The target was a globin domain-containing protein from Actinoallomurus, with the sequence: MDAQRLKDNFAQVADHGMEVADYFYADLFQGNPGYRSLFPASMARQQKVLLEALAQIVAWVDNTEELVPYLQQLGRRHQGFGITAEHYAEVGGSLIATLRYFSGDSWSPELEKDWAAAYGVVSEVMLTAGSEG

The starting design was an 81-residue helical minibinder: SRREEKREMIEEARELLRILRRRVRERDDEEAREDLAMLDSYESRIDELESRDDGDDEDDEALLAILMILLITTLIALFSQ

Backbone model:
């Protein structure tokens, strides 16, 4: 995984602002319309939280010493919350689709692998902690 | 049983909300108040899912799982704040 390539790509995507979060949720709801019921009519805070979470992941992609142990402890304590690999894949699929859309010509198989790896750290830590419990 | 697993997921979602409220209350700013309102909205959704005992438990479990991913996303967003 190339951390600087990831950071450069996120900076480019984030320049589009809240449109990024709009696209992500639209893609997620298109595949799973029932998920819309989880959200109020105004999603401004949820959209900002999504972008802030991505920024945190990008900030830690070349230094996972703090985030990974935190998620491991959370997942072990709660047996992974009963969240499955399929649930993470749905969310991750919409995330990758969103990054690809806003990256345009800068998107590459290498960037896709980088983002899948970064997202995979979060999801695999949680899934592994659940299976240990 | 599928019903027992739904109840367990509801308990885990409420625990995740409790963790988040505790972290947010360590701050005293406008963003913290906005975060608390967002968490209240999620709790209302959990309450609705709990009261739907006549629904499709498999669909409710998927909703609960996605909701918990959203709560974990919020924890990540708040991690260094």
């Amino acid at each position: 995984m190339d951390a600087q390539r990831l950071k450069d790509n996120f900076a480019q995507v984030a320049d589009h602002g809240m449109e990024v979060a709009d696209y992500f949720y639209a893609d997620l709801f298109q595949g799973n319309p029932g998920y819309r019921s989880l959200f109020p009519a105004s999603m401004a805070r949820q959209q900002k939280v999504l972008l802030e979470a991505l920024a945190q992941i990008v900030a830690w992609v070349d230094n996972t010493e703090e985030l990974v142990p935190y998620l491991q402890q959370l997942g072990r304590r709660h047996q992974g919350f009963g969240i499955t690999a399929e649930h993470y894949a749905e969310v991750g699929g919409s995330l990758i689709a969103t990054l690809r859309y806003f990256s345009g010509d800068s998107w590459s198989p290498e960037l896709e692998k980088d983002w899948a790896a970064a997202y995979g750290v979060v999801s695999e830590v949680m899934l592994t902690a659940g299976s240990e419990g | 049983s599928r019903r027992e697993e739904k109840r367990e997921m509801i308990e885990e979602a409420r625990e995740l909300l409790r963790i988040l409220r505790r972290r947010v209350r360590e701050r005293d700013d406008e963003e913290a108040r906005e975060d608390l309102a967002m968490l209240d909205s999620y709790e209302s959704r959990i309450d609705e899912l709990e009261s739907r005992d006549d629904g499709d438990d498999e669909d409710d479990e998927a909703l609960l799982a996605i909701l918990m991913i959203l709560l974990i996303t919020t924890l990540i967003a708040l991690f260094s704040q």

The site combined a largely nonpolar center, including target L38, F39, V49, A53, I83, Y88 and V91, with a more polar rim. Binder helix 3 ran across the center, while helix 1 lay against target H78 and F81 and helix 2 formed salt bridges with target R45 and K48. All structures and outcomes were predicted computationally rather than measured. At each step, replacements were made in the best design so far, termed the parent, and judged against it.

## Step 1: M68E

The binder with M68E was predicted to bind about as avidly as the parent, which was retained. On helix 3, M68 had rested against target F81 and I83, whereas glutamate kept only I83. New contacts elsewhere, including binder L16 with target L74, may have offset the loss.

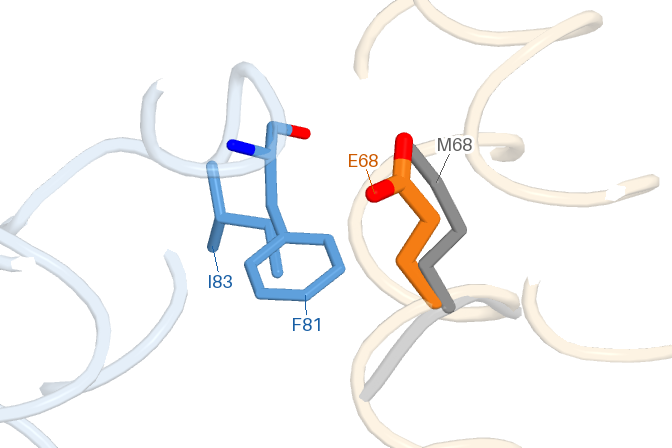
M68E beside target F81 and I83, with the old side chain gray, the new one orange and target residues blue. Dashes in these pictures mark polar contacts in a single prediction; the text follows the consensus of the predictions, so the two can differ.

## Step 2: M9Y+D35S+S41K+T74V

Here M9Y+D35S+S41K+T74V was examined. Predicted binding was greatly diminished, and the variant was discarded. In the parent, D35 formed a salt bridge with target R45 and T74 met target V49, while M9 and S41 only grazed the surface. The variant could not be placed reliably, so lost charge pairing and crowding by tyrosine near target F81 remained conjectures.

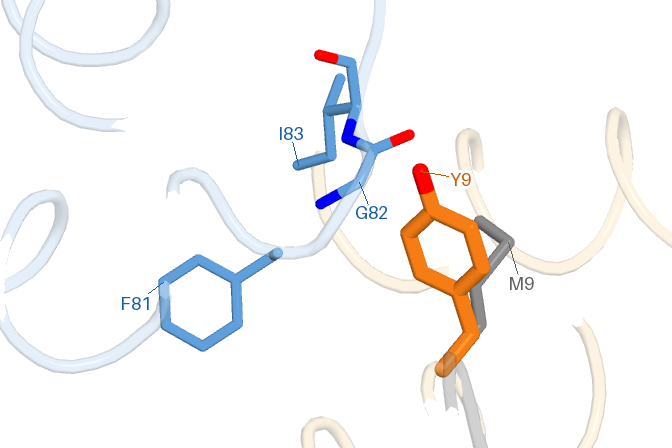
M9Y overlaid on the parent's pose, with target F81, G82 and I83.

## Step 3: R45Q+T73Y

What R45Q+T73Y did was sharply reduce predicted binding, and the parent stood. Binder R45 had hydrogen-bonded to the backbone of target S37, and T73 lay just within reach of target V49, L50 and A53. Tyrosine may have been too large for that space, although no dependable complex emerged to show this.

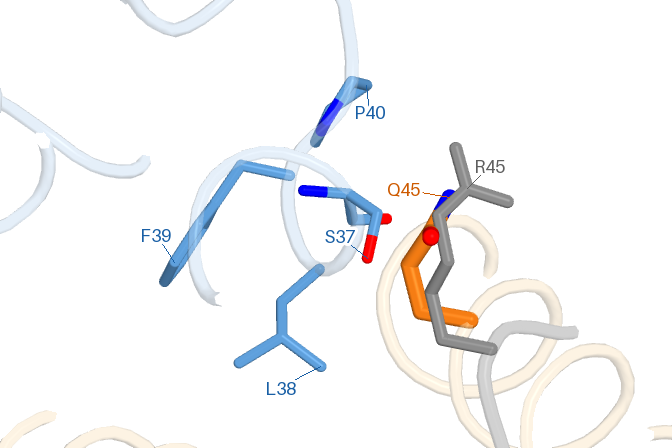
R45Q with target S37, L38, F39 and P40.

## Step 4: S41H

The binder with S41H was expected to bind more avidly, and it became the parent. Serine on helix 2 had scarcely reached target P40. Histidine lay against target F39 and P40 and hydrogen-bonded to the L38 backbone. A ring offering both a flat face and a polar nitrogen apparently suited this edge, outweighing the lost bond between binder R45 and target S37.

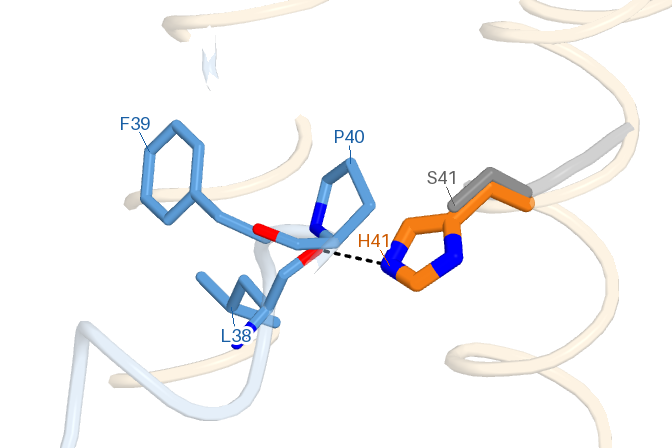
S41H with target L38, F39 and P40.

## Step 5: I66Y+A77M

When I66Y+A77M was examined, modelled binding fell steeply, and the pair was dropped. Tyrosine kept isoleucine's contacts with target Y35 and L38 and added L28, F39 and V91, while M77 met the same residues as alanine. However, binder T74 left target V49, and binder E12 lost its hydrogen bond to target H78. The added bulk may have disturbed the seating of helix 3.

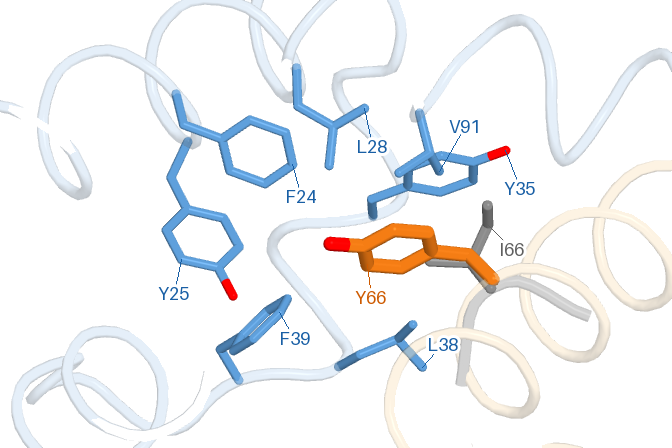
I66Y among target residues including L28, Y35, L38, F39 and V91.

## Step 6: L67R

The effect of L67R was a large reduction in predicted binding, so leucine was kept. Binder L67 on helix 3 had leaned on target L38, and the variant found no reliable binding position. A charged side chain was probably a poor substitute in this nonpolar pairing.

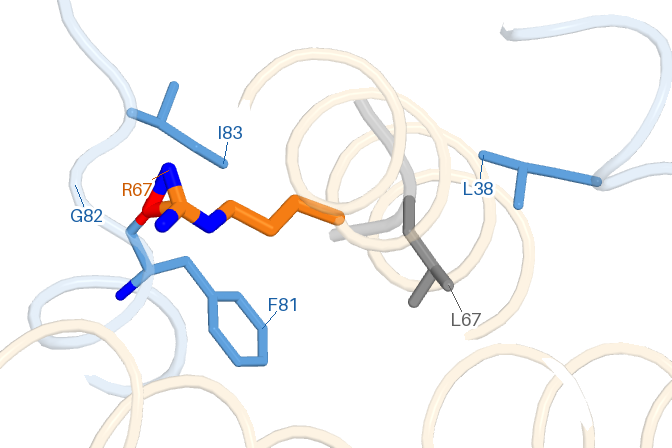
Binder L67R with target L38, F81, G82 and I83.

## Step 7: Q81R

With Q81R, the binder was predicted to bind about as avidly as the parent, which stayed. The terminal glutamine had no stable partner. Arginine formed a salt bridge with target E52 but also approached target R45, so attraction and repulsion may have cancelled.

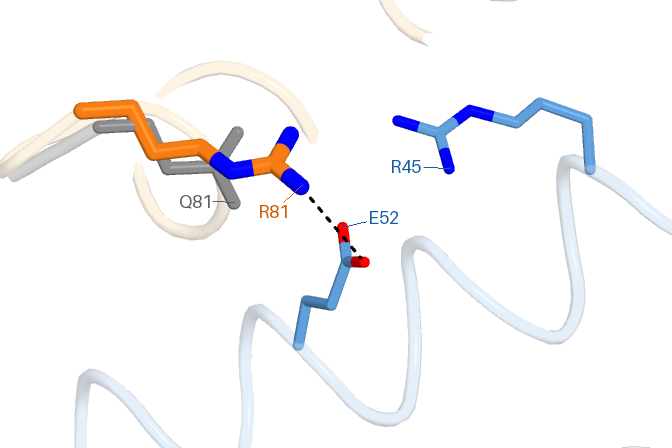
Q81R with target R45 and E52.

## Step 8: A62K+I66M

This step examined A62K+I66M. Predicted binding was enhanced, and both replacements were carried forward. Where A62 had only brushed the target, lysine lay along target Y35, hydrogen-bonded to N32 and formed a salt bridge with E90, using both its hydrocarbon stem and its charged tip. M66 retained target Y35 and L38 and reached L28 and V91. Flexible methionine may have fitted where rigid tyrosine had not, although neither was tested alone.

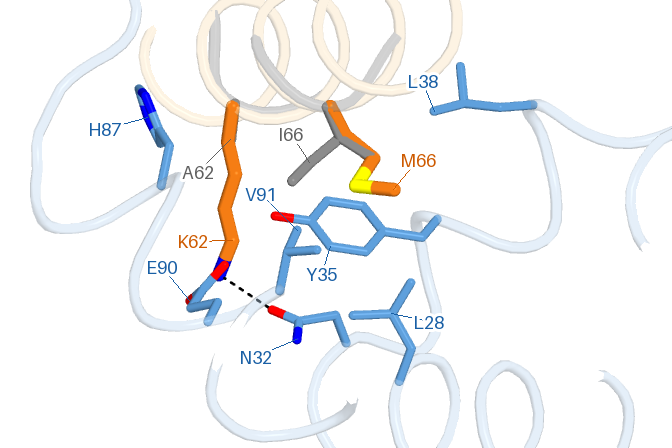
A62K+I66M with target L28, N32, Y35, L38, H87, E90 and V91.

## Step 9: I69M+T74V

What I69M+T74V did was reduce computed binding, and the pair was set aside. M69 met target I83, H87, Y88 and V91 just as isoleucine had, and V74 preserved threonine's contact with target V49. Apart from binder M66 losing target V91, the contacts offered little explanation.

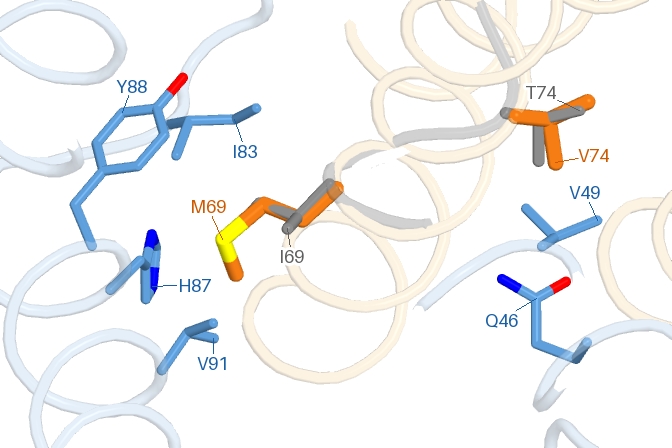
I69M+T74V with target Q46, V49, I83, H87, Y88 and V91.

## Step 10: L63A+I76Y

The binder with L63A+I76Y was expected to bind far less avidly than the parent and was rejected. L63 had covered target Y35 and L38, while I76 sat among target A53, Q56, I57 and L67. No trustworthy arrangement was obtained. Alanine may have removed packing at one end of helix 3, or tyrosine may have overcrowded the other.

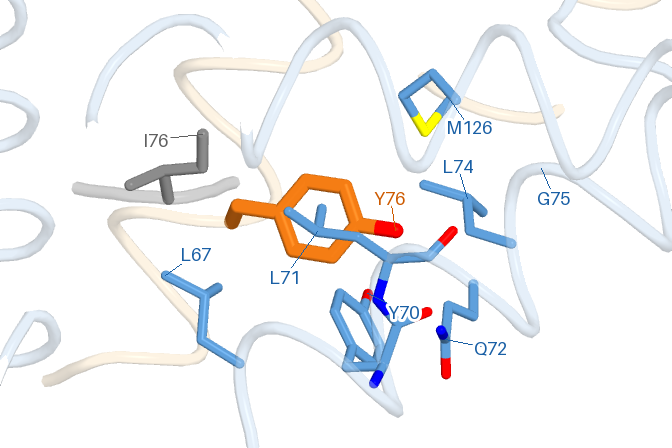
I76Y overlaid on the parent's pose, with target residues including L67, Y70, L74 and M126.

## Step 11: E12D+K62L+I69E+L70Q

Next, E12D+K62L+I69E+L70Q was examined. It diminished predicted binding and was not adopted. D12 lacked the hydrogen bond to target H78, and L62 gave up the polar links to target N32 and E90. E69 hydrogen-bonded to target H87 but lost I83 and Y88, while Q70 added a bond to target Y25. The new hydrogen bonds seemingly did not repay the lost interactions and the cost of burying polar groups.

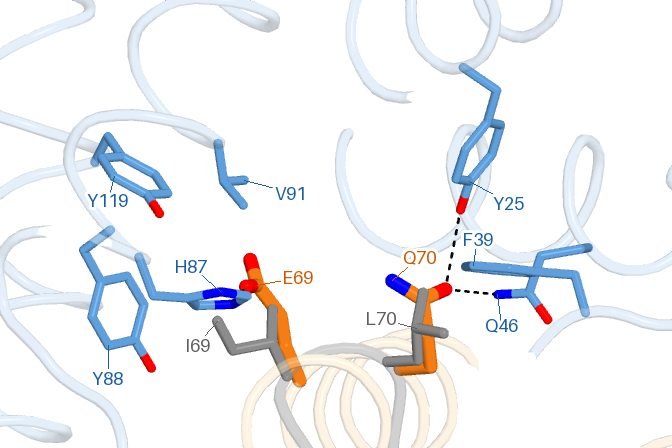
I69E+L70Q among target residues including Y25, F39, H87, Y88 and V91.

## Step 12: L16F+A65G+I69M+F79D

The effect of L16F+A65G+I69M+F79D was to boost predicted binding, and all four entered the parent. On helix 1, F16 kept target F81 and engaged H78, which binder E12 and E15 released. D79 exchanged phenylalanine's broad packing for a hydrogen-bonded contact with target Y70. G65 and M69 both eased off target H87, and binder K62 gained a salt bridge to target E86. Aromatic packing and better polar pairing were plausible causes, but no single replacement could be credited, particularly as I69M had also been part of the decline in step 9.

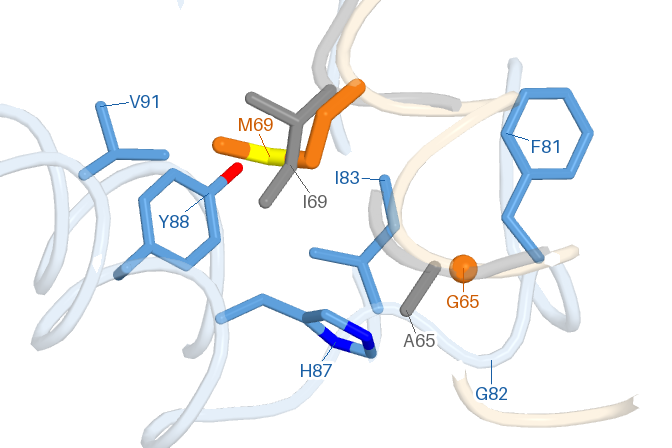
A65G+I69M with target F81, G82, I83, H87, Y88 and V91.

## Step 13: M38L+L70A

The binder with M38L+L70A was predicted to bind about as avidly as the parent and did not displace it. Binder L38 traded target R45, Q46 and V49 for P40, and A70 kept target F39 but lost target L38. New hydrogen bonds from binder H41 and Y42, to the target F39 backbone and Q46 respectively, may have compensated.

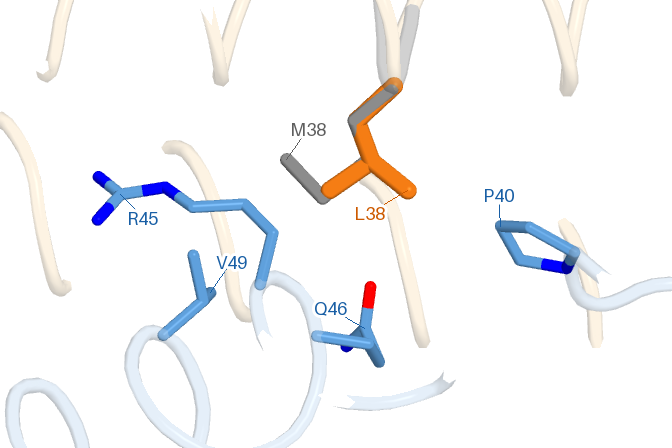
M38L with target P40, R45, Q46 and V49.

## Step 14: L70A+I72L

Here L70A+I72L was examined. Modelled binding was essentially unaffected, and the parent remained. A70 again held only target F39, while L72 added target L74 to the existing M126 contact. Binder H41 and Y42 again made new contacts around target F39, suggesting that helix 2 could make up for a smaller residue at position 70.

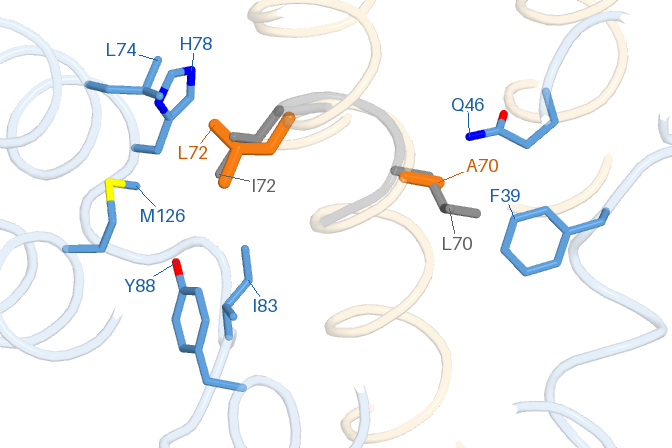
L70A+I72L among target residues including F39, L74 and M126.

## Step 15: K62F

What K62F did was weaken predicted binding, so lysine was retained. Phenylalanine lay against target Y35, E86 and H87 and preserved the backbone hydrogen bond to H87, but lost the bond to N32 and the salt bridges to E86 and E90. This isolated replacement suggested that the acidic rim favored a positive charge over added nonpolar surface.

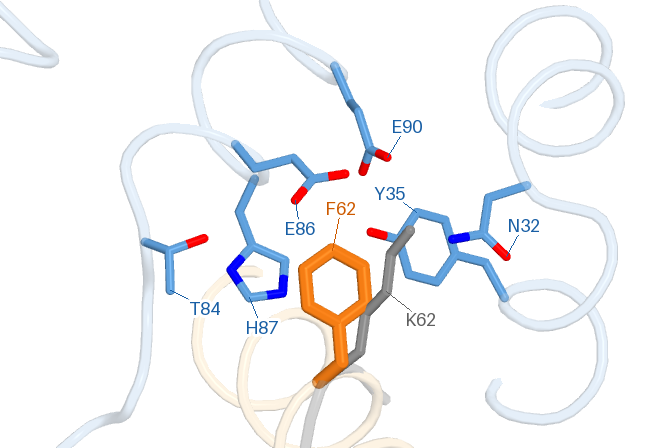
K62F with target N32, Y35, T84, E86, H87 and E90.

## Step 16: M38L+S80A

With M38L+S80A, the binder was expected to bind roughly as avidly as the parent, and neither replacement was kept. Leucine held target Q46 and gained P40 in place of R45 and V49, while binder H41 and Y42 again added hydrogen bonds. A80 met target Q56 as serine had, implying that the hydroxyl was dispensable.

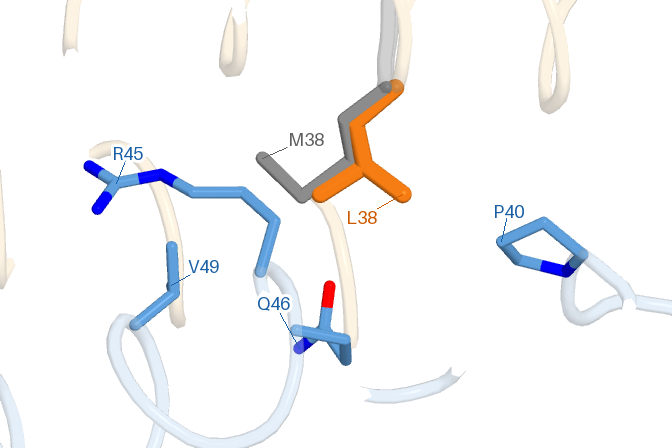
M38L beside target P40, R45, Q46 and V49.

## Step 17: I72L+S80A

When I72L+S80A was examined, predicted binding was little affected, and the parent stood. L72 exchanged target M126 for L74, H78 and I83, and A80 stayed on target Q56. This patch appeared to accept either branched nonpolar side chain at binder position 72.

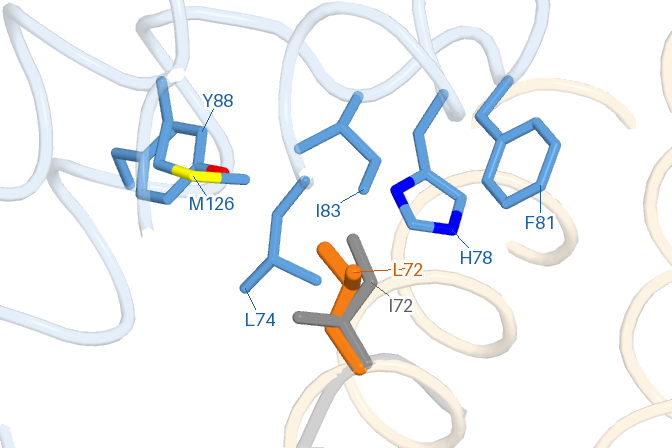
I72L with target L74, H78, F81, I83, Y88 and M126.

## Step 18: E12D

In essence, E12D left computed binding as it was, and glutamate was kept. Both side chains rested on target F81. Since the parent no longer had the hydrogen bond to target H78, shortening this acid presumably cost little.

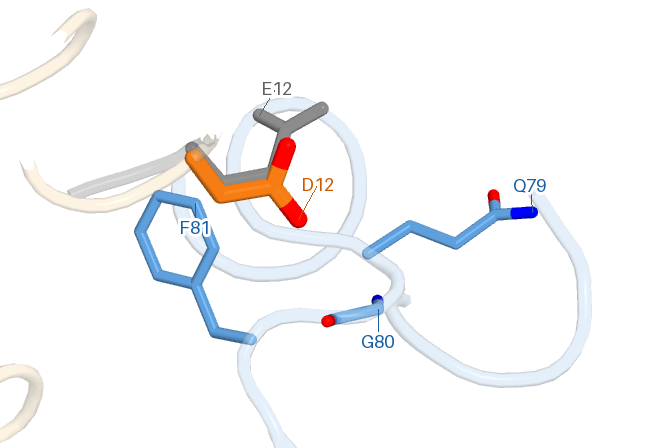
E12D with target Q79, G80 and F81.

## What the predictions favored

The best design came from step 12 and carried L16F+S41H+A62K+A65G+I66M+I69M+F79D. Its interface was modelled with confidence, and it was predicted to bind far better than the starting design. Its sequence was: SRREEKREMIEEAREFLRILRRRVRERDDEEAREDLAMLDHYESRIDELESRDDGDDEDDEKLLGMLMMLLITTLIALDSQ

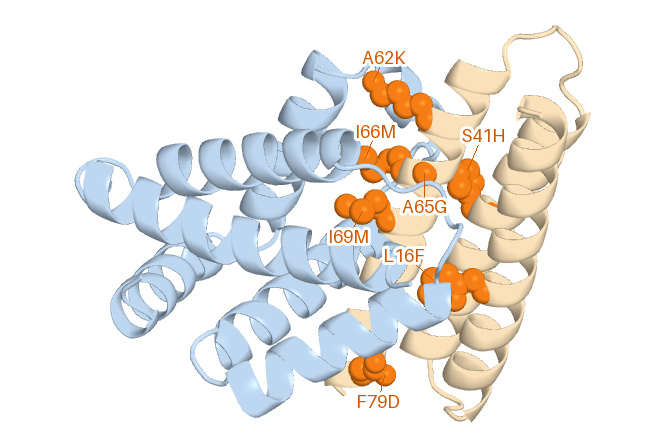
The final complex, with the target pale blue, the binder pale orange and side chains differing from the start as orange spheres.

The predictions favored a largely aliphatic face on helix 3. Binder L63, M66 and L67 gathered around target L38, M69 met target I83, Y88 and V91, and I76 lay against target A53, I57 and L74. At the rim, the clearest preferences were histidine at binder position 41, beside target L38 to P40, and lysine at 62, facing target N32, E86 and E90. An aromatic residue at 16 against target H78 and F81, and a hydrogen-bond acceptor at 79 for target Y70, were supported only as part of a group. Binder E31 and D35 supplied acidic partners for target R45.

Binder positions 12, 38, 68, 70, 72, 80 and 81 tolerated certain replacements without gain. The predictions argued directly against arginine at 67 and phenylalanine at 62. Less certainly, because other replacements accompanied them, they argued against an acid at 69 and against tyrosine at 9, 66, 73 or 76. Overall, they favored moderately sized nonpolar side chains in the center and matched polar partners at the edge.